Tuning a minibinder against a MaoC family dehydratase

The target is a MaoC family dehydratase from Pseudomonas poae, possibly a single domain of it: MSKVRQGNFFEDFSVGMHIQHPTPRTLTEGDRSLYIGLTGSRDAIGSAETVSAALGFEKRPMEDFLVFNIAFGKTVPDISLNAIANLGYADVRFVRPVYAQDTLRVSSDVIGLRETSNGKAGIVYTRSVATNQRNEEVLTWVRWVMIHKRNKDGVSGINVIPSLPQEVAVQHFQALQVNAAAEVMFEATRSHFFGKTTARVSVSII

The starting design is a 71-residue minibinder: GIRKVFLDIEAEVVKDENGDDFLVVKATATDEDDDDDDDDKKKSAQFVKPVPGGYFDFDDLVLFLIRLLVF

A model of the two together, with the target as the first chain:
């Protein structure tokens, strides 16, 4: 009898399939400390209570990128355990702040399926939603991932590619009151952009 | 050997109708050795996040994108 979870392969997905990822996750101050220690994050709002309070938050919010990594992780056993490569992310929206002791649940819908151009793998498109313990949405995203096929020589013919936004639209956000005086004080020690900025970063991997 | 990946990042802070600041990001990752015409190998991310008070750190964004698109 096998006790090893095998995950889903490309052929196991169907468009319209709904997946309730089974394991809720409570975020703690330990998660924040570990994230800062591992990444060197300099996010002052999440790291300094005097800053978050000056901006009108009830508590120090968890860093958005930490929340995304935790929520994304809940999808992996069901969606990408047999992944070849993560390909892309679209329409990622941080809808509400997340605080220590909040519990997140994640669900996903399969919104597209296609084979790679050479037919040797499949690509699964999902839309995922993380909700807190009050059933409020905190984070939503679209992601597509290259997944192993059970039969690499099979031909499914499925080619459903979702319509993804080319431009990221700003939408009404429920969570936040902002104190302009804290912004002025904080600007002296950090940088941000006005206008549109492009950059190229070279990453060397050994 | 050494593998090089190029992150191309387009970022902009915009305001919504209430005057609140948001960071809008588009990024792609291209492996130095990949065929530029192979759409199945393109890695990309696009997202919007609130940046209260206009605060965010560009290095934090870059590190997040590296983990998302490179690793």
């Amino acid at each position: 009898m096998s006790k090893v979870r095998q995950g889903n392969f490309f052929e196991d997905f169907s468009v319209g399939m709904h997946i309730q990822h089974p394991t809720p996750r409570t975020l703690t101050e330990g998660d924040r400390s570990l994230y800062i220690g591992l990444t060197g994050s300099r996010d002052a709002i999440g790291s300094a209570e005097t800053v978050s309070a000056a901006l009108g938050f009830e508590k120090r919010p968890m860093e958005d990128f930490l929340v995304f990594n935790i929520a994304f992780g809940k999808t992996v056993p069901d969606i990408s355990l047999n992944a070849i490569a993560n390909l892309g992310y679209a329409d990622v929206r941080f809808v509400r702040p997340v605080y220590a002791q909040d519990t997140l649940r994640v669900s996903s819908d399969v919104i597209g399926l296609r084979e790679t151009s050479n037919g040797k793998a499949g690509i699964v498109y999902t839309r995922s939603v993380a909700t807190n313990q009050r059933n409020e949405e905190v984070l939503t995203w679209v992601r597509w991932v290259m997944i192993h096929k059970r039969n690499k020589d099979g031909v499914s013919g499925i080619n459903v590619i979702p319509s993804l936004p080319q431009e990221v639209a700003v939408q009404h956000f429920q969570a936040l009151q902002v104190n302009a005086a804290a912004e002025v004080m904080f600007e002296a020690t950090r940088s941000h952009f006005f206008g549109k900025t492009t950059a190229r970063v070279s990453v060397s991997i050994i | 050997g050494i593998r090089k990946v190029f992150l191309d990042i387009e970022a902009e802070v915009v305001k919504d109708e209430n005057g609140d600041d948001f960071l809008v990001v588009k990024a792609t990752a291209t492996d130095e050795d990949d065929d530029d015409d192979d759409d199945d190998k393109k890695k990309s991310a696009q997202f919007v996040k609130p940046v209260p008070g206009g605060y965010f750190d560009f290095d934090d964004l870059v590190l997040f994108l590296i983990r998302l698109l490179v690793f």

All structures and binding outcomes here come from computation, and none has been measured in an experiment.

The binder's first strand pairs with the target strand from Thr197 to Ile205, and its third strand pairs with the target's Leu87 to Val92. Its helix rests against the target's Phe65, Phe68, Tyr89, Val201 and Val203. Each candidate is compared with the baseline, the best design so far.

The binder's Val5 pairs through its backbone with target Val203, and its Val70 rests on target Val203 and Ile205. Are glutamine in place of Val5 and isoleucine in place of Val70 predicted to strengthen or weaken binding?

Result: Predicted to weaken it greatly, and the baseline stays. No reliable pose emerges. Glutamine may suit the strand less well than valine, or isoleucine may crowd the helix end, but the effects cannot be separated.

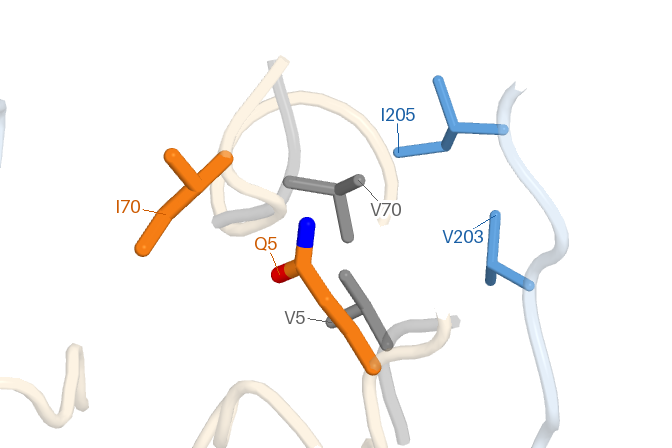
Glutamine in place of Val5 and isoleucine in place of Val70, overlaid on the baseline pose near target Val203 and Ile205, with old side chains gray, new ones orange and target residues blue. Only one of the repeated predictions is pictured each time, with dashes for its possible hydrogen bonds; the text counts only contacts that most of the models share.

In the binder's helix, Leu61 grazes target Phe65 and Leu69 lies against target Tyr89. Does a candidate with histidine in place of Leu61 and isoleucine in place of Leu69 outperform the baseline?

Result: No, it is predicted to underperform badly and is dropped. Its placement is too uncertain to read contacts from. Polar histidine or beta-branched isoleucine could each unsettle this hydrophobic stretch of helix.

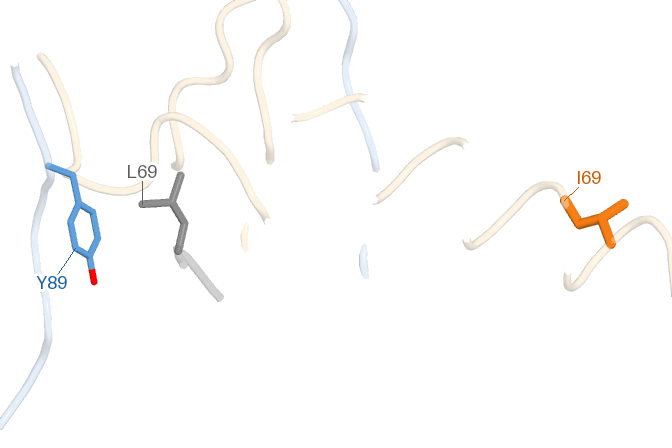
Isoleucine in place of Leu69, overlaid on the baseline pose beside target Tyr89.

Asp16, in the binder's first strand, only brushes target Val170 and Gln171. Is asparagine in place of Asp16 a gain-of-affinity substitution?

Result: Yes, predicted affinity improves, and this becomes the baseline. Asparagine settles against both residues and hydrogen-bonds to the backbone of target Phe173, although binder Asn18 loses its bond to target His172. The likely reason is that an amide can donate a hydrogen bond where a carboxylate of similar size cannot.

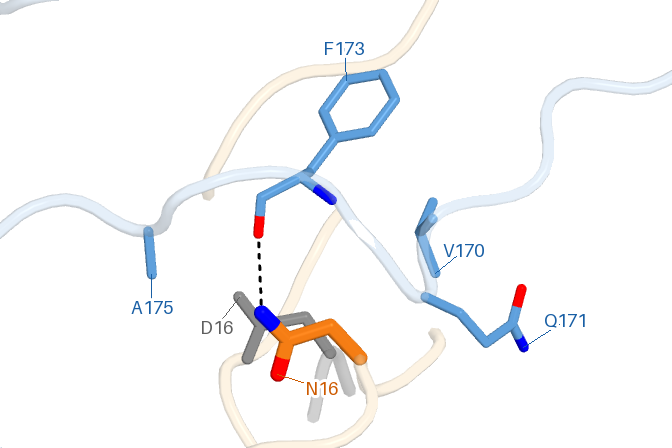
Asparagine in place of Asp16, with target Val170, Gln171, Phe173 and Ala175.

The binder's Asn16 now touches target Val170 and Gln171 and bonds to the Phe173 backbone. What is the verdict on histidine in place of Asn16?

Result: Strongly detrimental in the prediction, so asparagine stays. The complex has no dependable pose. Histidine can also donate a hydrogen bond, so its bulk and shape are the more likely problem.

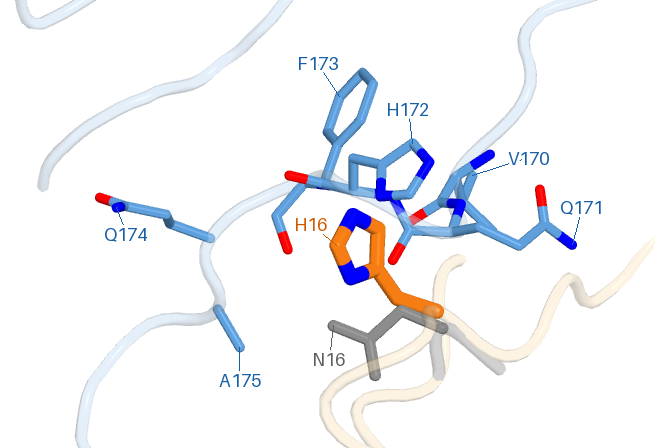
Histidine in place of Asn16, overlaid on the baseline pose along target Val170 to Ala175.

Two binder residues lie far apart in sequence: Ile2 touches target Ser204, and Asp59 forms a salt bridge with target Arg42. Is there any binding benefit from leucine in place of both Ile2 and Asp59?

Result: No predicted benefit, no harm, and neither is kept. Leu2 shifts to target Ile206, while Leu59 hardly reaches Arg42. The salt bridge seems dispensable, perhaps because binder Asp57 also pairs with that arginine.

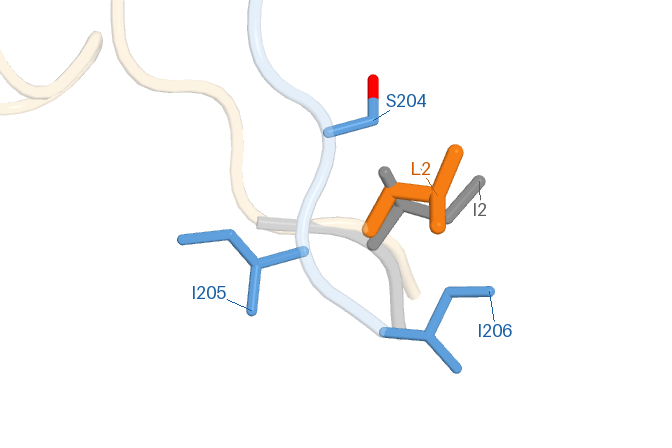
Leucine in place of Ile2, with target Ser204, Ile205 and Ile206.

Val62, in the binder's helix, sits against target Val201. If I introduce tyrosine in place of Val62, does binding go down?

Result: No, predicted binding holds steady, and the baseline is unchanged. Tyrosine touches the same valine, suggesting room for a ring but little for it to gain.

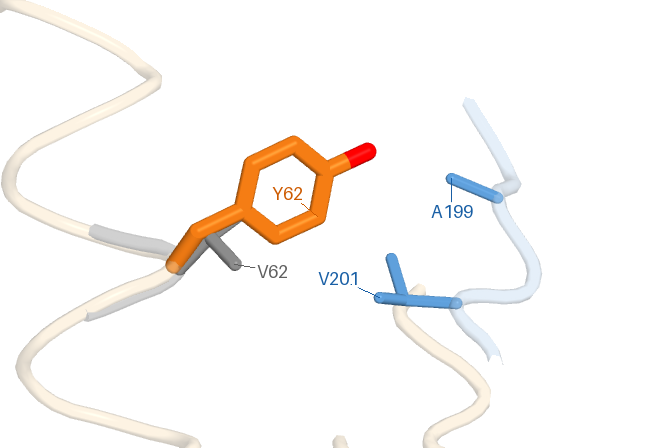
Tyrosine in place of Val62, with target Ala199 and Val201.

The binder's Ala11 pairs through its backbone with target Thr197, and its loop residue Lys41 skims target Leu87. Are serine in place of Ala11 and phenylalanine in place of Lys41 predicted to strengthen or weaken binding?

Result: Predicted to strengthen it, and both join the baseline. Serine keeps the pairing, and phenylalanine reaches target Ala85 and Met146. Binder Leu63 also meets target Thr39, and binder Arg67 engages target Asn69 and Phe72, while some contact with target Val170 and Gln171 fades. A ring plausibly suits the nonpolar patch better than lysine, but neither substitution is tested alone.

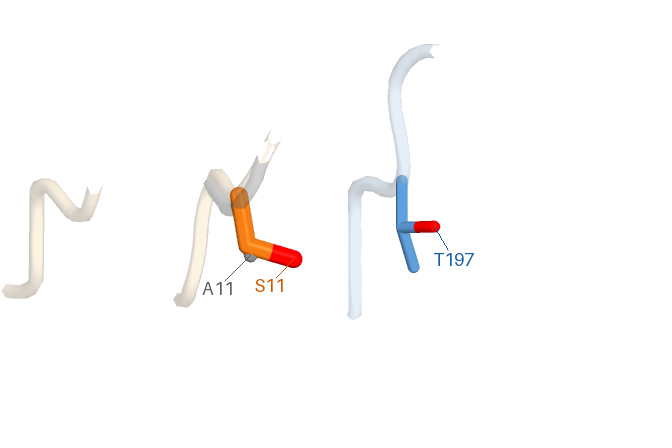
Serine in place of Ala11, with target Thr197.

Asp20, in the binder's second strand, touches target Ala175, and its loop residue Phe56 rests on target Phe193. Does a candidate with glutamine in place of Asp20 and tyrosine in place of Phe56 outperform the baseline?

Result: Yes, it is predicted to outperform, and both are carried forward. Glutamine hydrogen-bonds to the backbone of target Ala175 and reaches Gln177, while tyrosine keeps the Phe193 contact. The faded contacts with target Val170 and Gln171 return. An amide replacing an acid may again be helping along this loop, though the credit belongs to the pair.

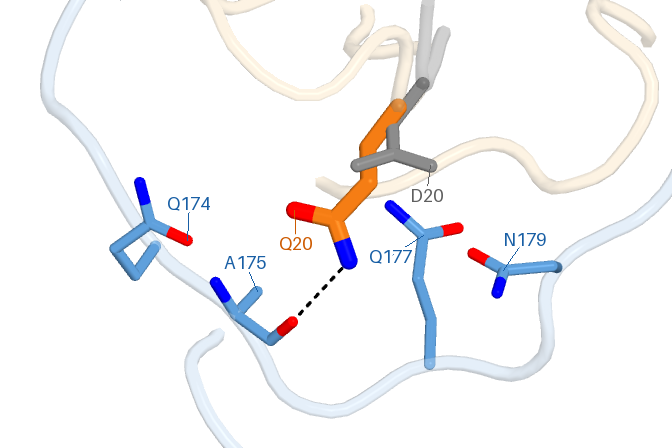
Glutamine in place of Asp20, with target Gln174, Ala175, Gln177 and Asn179.

Gln46, in the binder's third strand, pairs with target Tyr89 and touches target Val168. Is isoleucine in place of Gln46 a gain-of-affinity substitution?

Result: No, predicted affinity is essentially unchanged, so glutamine stays. Isoleucine pairs with target Tyr89 and Asp91 and trades Val168 for Gln166. This position probably contributes mostly through its backbone.

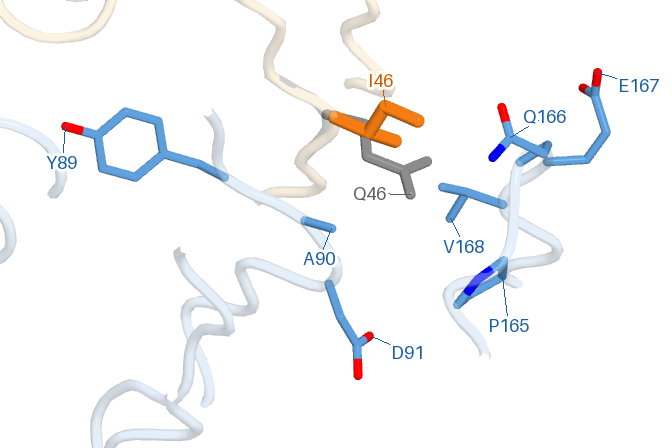
Isoleucine in place of Gln46, with target Tyr89 to Asp91 and Pro165 to Val168.

Binder Asn16 touches target Gln171 and bonds to the Phe173 backbone. Binder Asp40, in a loop, forms a salt bridge with target Arg114, touches Thr116 and hydrogen-bonds to Ser117. What is the verdict on glutamine in place of Asn16 with glycine in place of Asp40?

Result: Highly detrimental as modelled, and both are discarded. Gln16 touches target Val170 but loses the backbone bond, perhaps because it is too long. Glycine gives up the aspartate's whole polar network. Either loss could explain the fall.

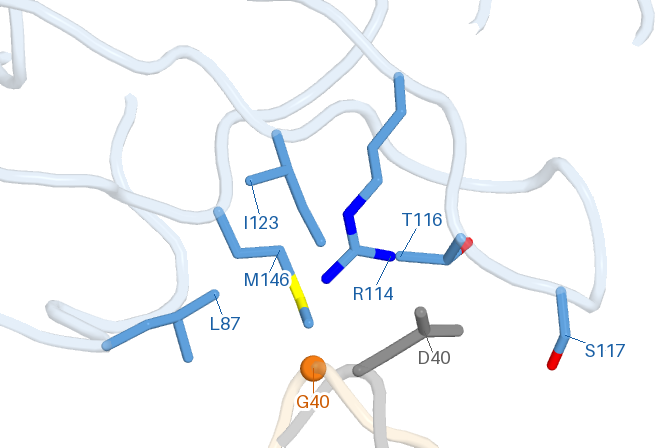
Glycine in place of Asp40, with target Leu87, Arg114, Thr116, Ser117, Ile123 and Met146.

The binder's Phe22, in the second strand, lies on target Val170, Phe173 and Ala175. Its Phe64, in the helix, meets target Phe65 and Phe68. Is there any binding benefit from tryptophan in place of Phe22 and tyrosine in place of Phe64?

Result: None. The pair is a predicted liability and is set aside. Tryptophan adds target Gln174, while tyrosine bonds to target Asn69 but leaves Phe68. Nearby, binder Leu63 loses target Thr39 and binder Arg67 loses its bond to Asn69. The hydroxyl may disturb the helix's fit, though tryptophan could also be responsible.

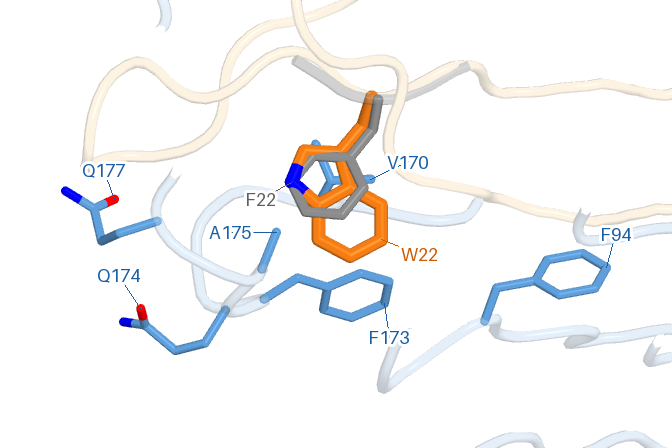
Tryptophan in place of Phe22, with target Phe94, Val170, Phe173, Gln174, Ala175 and Gln177.

Binder Asp59 still forms its salt bridge with target Arg42. If I introduce tyrosine in place of Asp59, does binding go down?

Result: No, it is predicted to hold steady, and aspartate remains. Tyrosine lies against Arg42 and bonds to the backbone of target Thr39. As the leucine candidate suggested, this position appears not to need a charge.

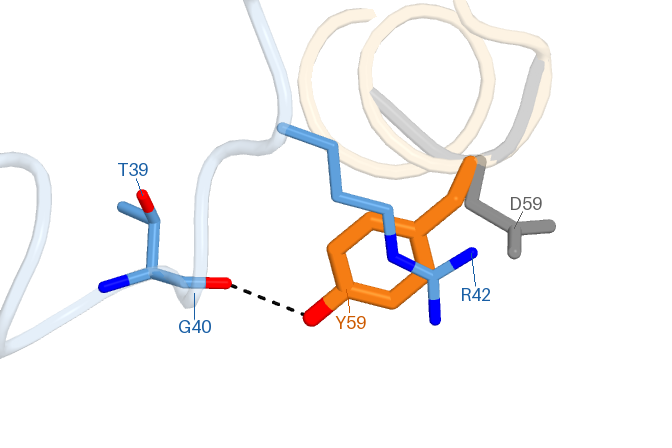
Tyrosine in place of Asp59, with target Thr39, Gly40 and Arg42.

Leu7, in the binder's first strand, pairs through its backbone with target Val201. Is methionine in place of Leu7 predicted to strengthen or weaken binding?

Result: Neither; predicted binding stays about the same, and leucine is retained. Methionine preserves the pairing and adds side-chain contact with Val201, so either hydrophobic residue seems adequate.

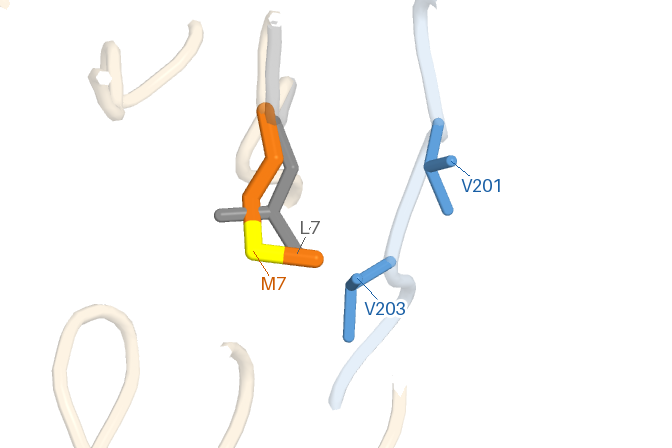
Methionine in place of Leu7, with target Val201 and Val203.

In the binder's helix, Asp60 hydrogen-bonds to target Ser41 and the backbone of Arg42 and Asp43, while Phe64 meets target Phe65 and Phe68. Does a candidate with threonine in place of Asp60 and tyrosine in place of Phe64 outperform the baseline?

Result: No, it is predicted to underperform and is not adopted. Threonine keeps the Arg42 bond but loses those to Ser41 and Asp43. Tyrosine touches both target rings and bonds to Asn69, and binder Leu63 again loses target Thr39. Both candidates carrying Tyr64 fare worse, which casts suspicion on it without isolating it.

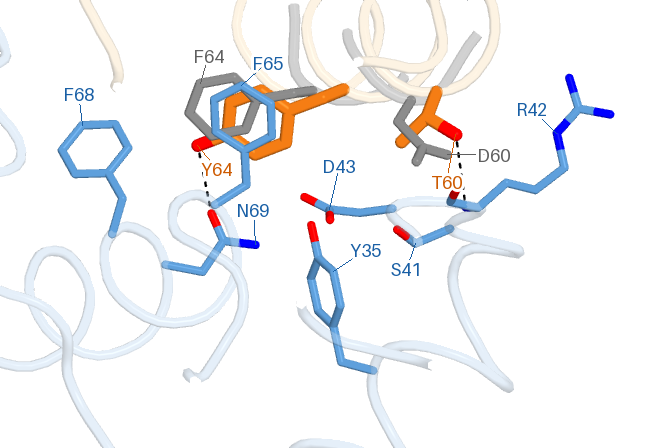
Threonine in place of Asp60 and tyrosine in place of Phe64, with target Ser41, Arg42, Asp43, Phe65, Phe68 and Asn69.

The binder's first-strand Phe6 lies across target Arg200 and Ser202, and its loop residue Glu17 touches target Gln171 and pairs with its backbone. Do glutamine in place of Phe6 and aspartate in place of Glu17 bring a gain of affinity?

Result: No, computed affinity is about the same, and neither is kept. Both retain their partners, and glutamine adds a hydrogen bond to Ser202. This polar face of the target strand apparently does not require a ring.

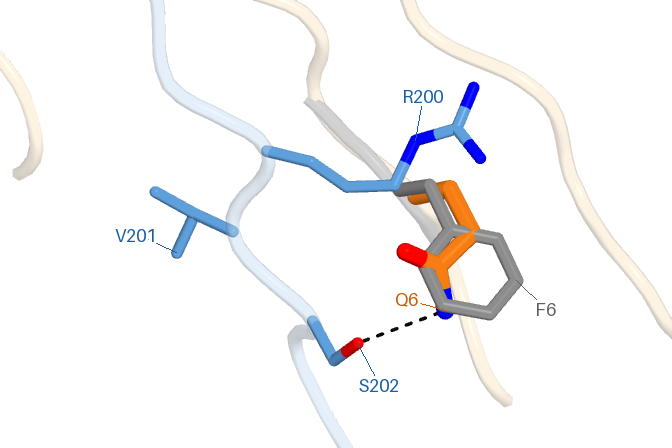
Glutamine in place of Phe6, with target Arg200, Val201 and Ser202.

Leu68, in the binder's helix, nestles against target Phe68 and Tyr89. What is the verdict on tyrosine in place of Leu68?

Result: Neutral in the prediction, so leucine stays. Tyrosine keeps both partners, reaches target Phe72 and hydrogen-bonds to target Asn69 and Tyr89. The added contacts do not explain the flat outcome.

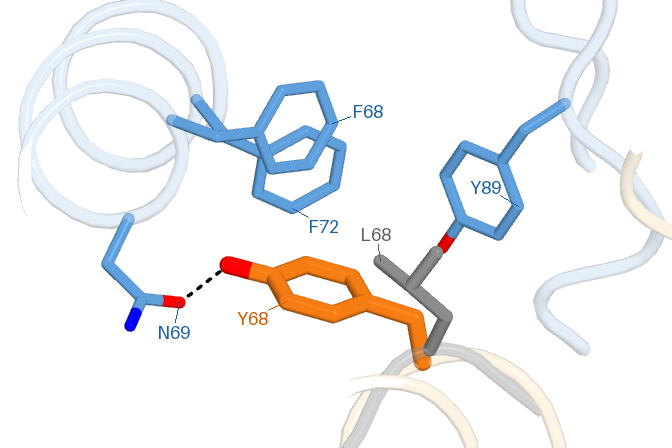
Tyrosine in place of Leu68, with target Phe68, Asn69, Phe72 and Tyr89.

The best design carries Ser11, Asn16, Gln20, Phe41 and Tyr56. It has a confidently modelled interface and is predicted to bind far better than the start: GIRKVFLDIESEVVKNENGQDFLVVKATATDEDDDDDDDDFKKSAQFVKPVPGGYYDFDDLVLFLIRLLVF

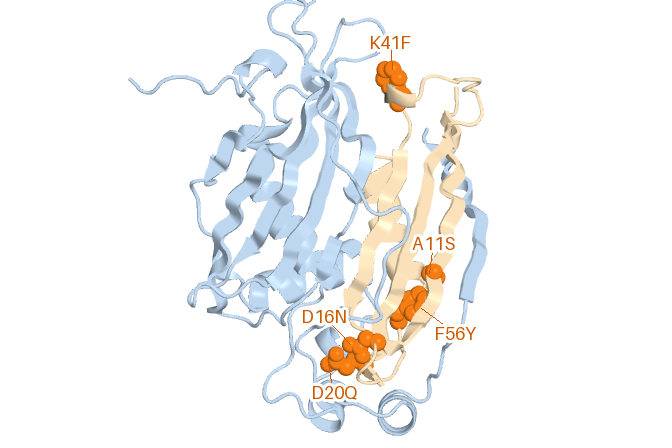
The final complex, with the target pale blue, the binder pale orange and side chains that differ from the start as orange spheres.

What does this target want from a binder? The predictions favor backbone pairing along both target strands, Thr197 to Ile205 and Leu87 to Val92, with a hydrophobic helix face against the target's Phe65, Phe68, Tyr89 and Ile205. Along the target loop from Val170 to Gln177, they favor neutral amides that reach its backbone: asparagine at binder position 16, the one gain traced to a single substitution, and probably glutamine at 20. Binder Phe41 near target Met146 belongs to an improving pair, as do Ser11 and Tyr56.

The predictions argue against histidine at binder position 16. With less certainty, since these changes come in pairs, they favor keeping the binder's Val5, Leu61, Leu69 and Val70, its aspartates at 40 and 60, and phenylalanine at 22 and especially 64, and avoiding glutamine at 16. Binder positions 2, 6, 7, 17, 46, 59, 62 and 68 accept the alternatives tried, but extra bulk or hydrogen bonds there bring no predicted gain.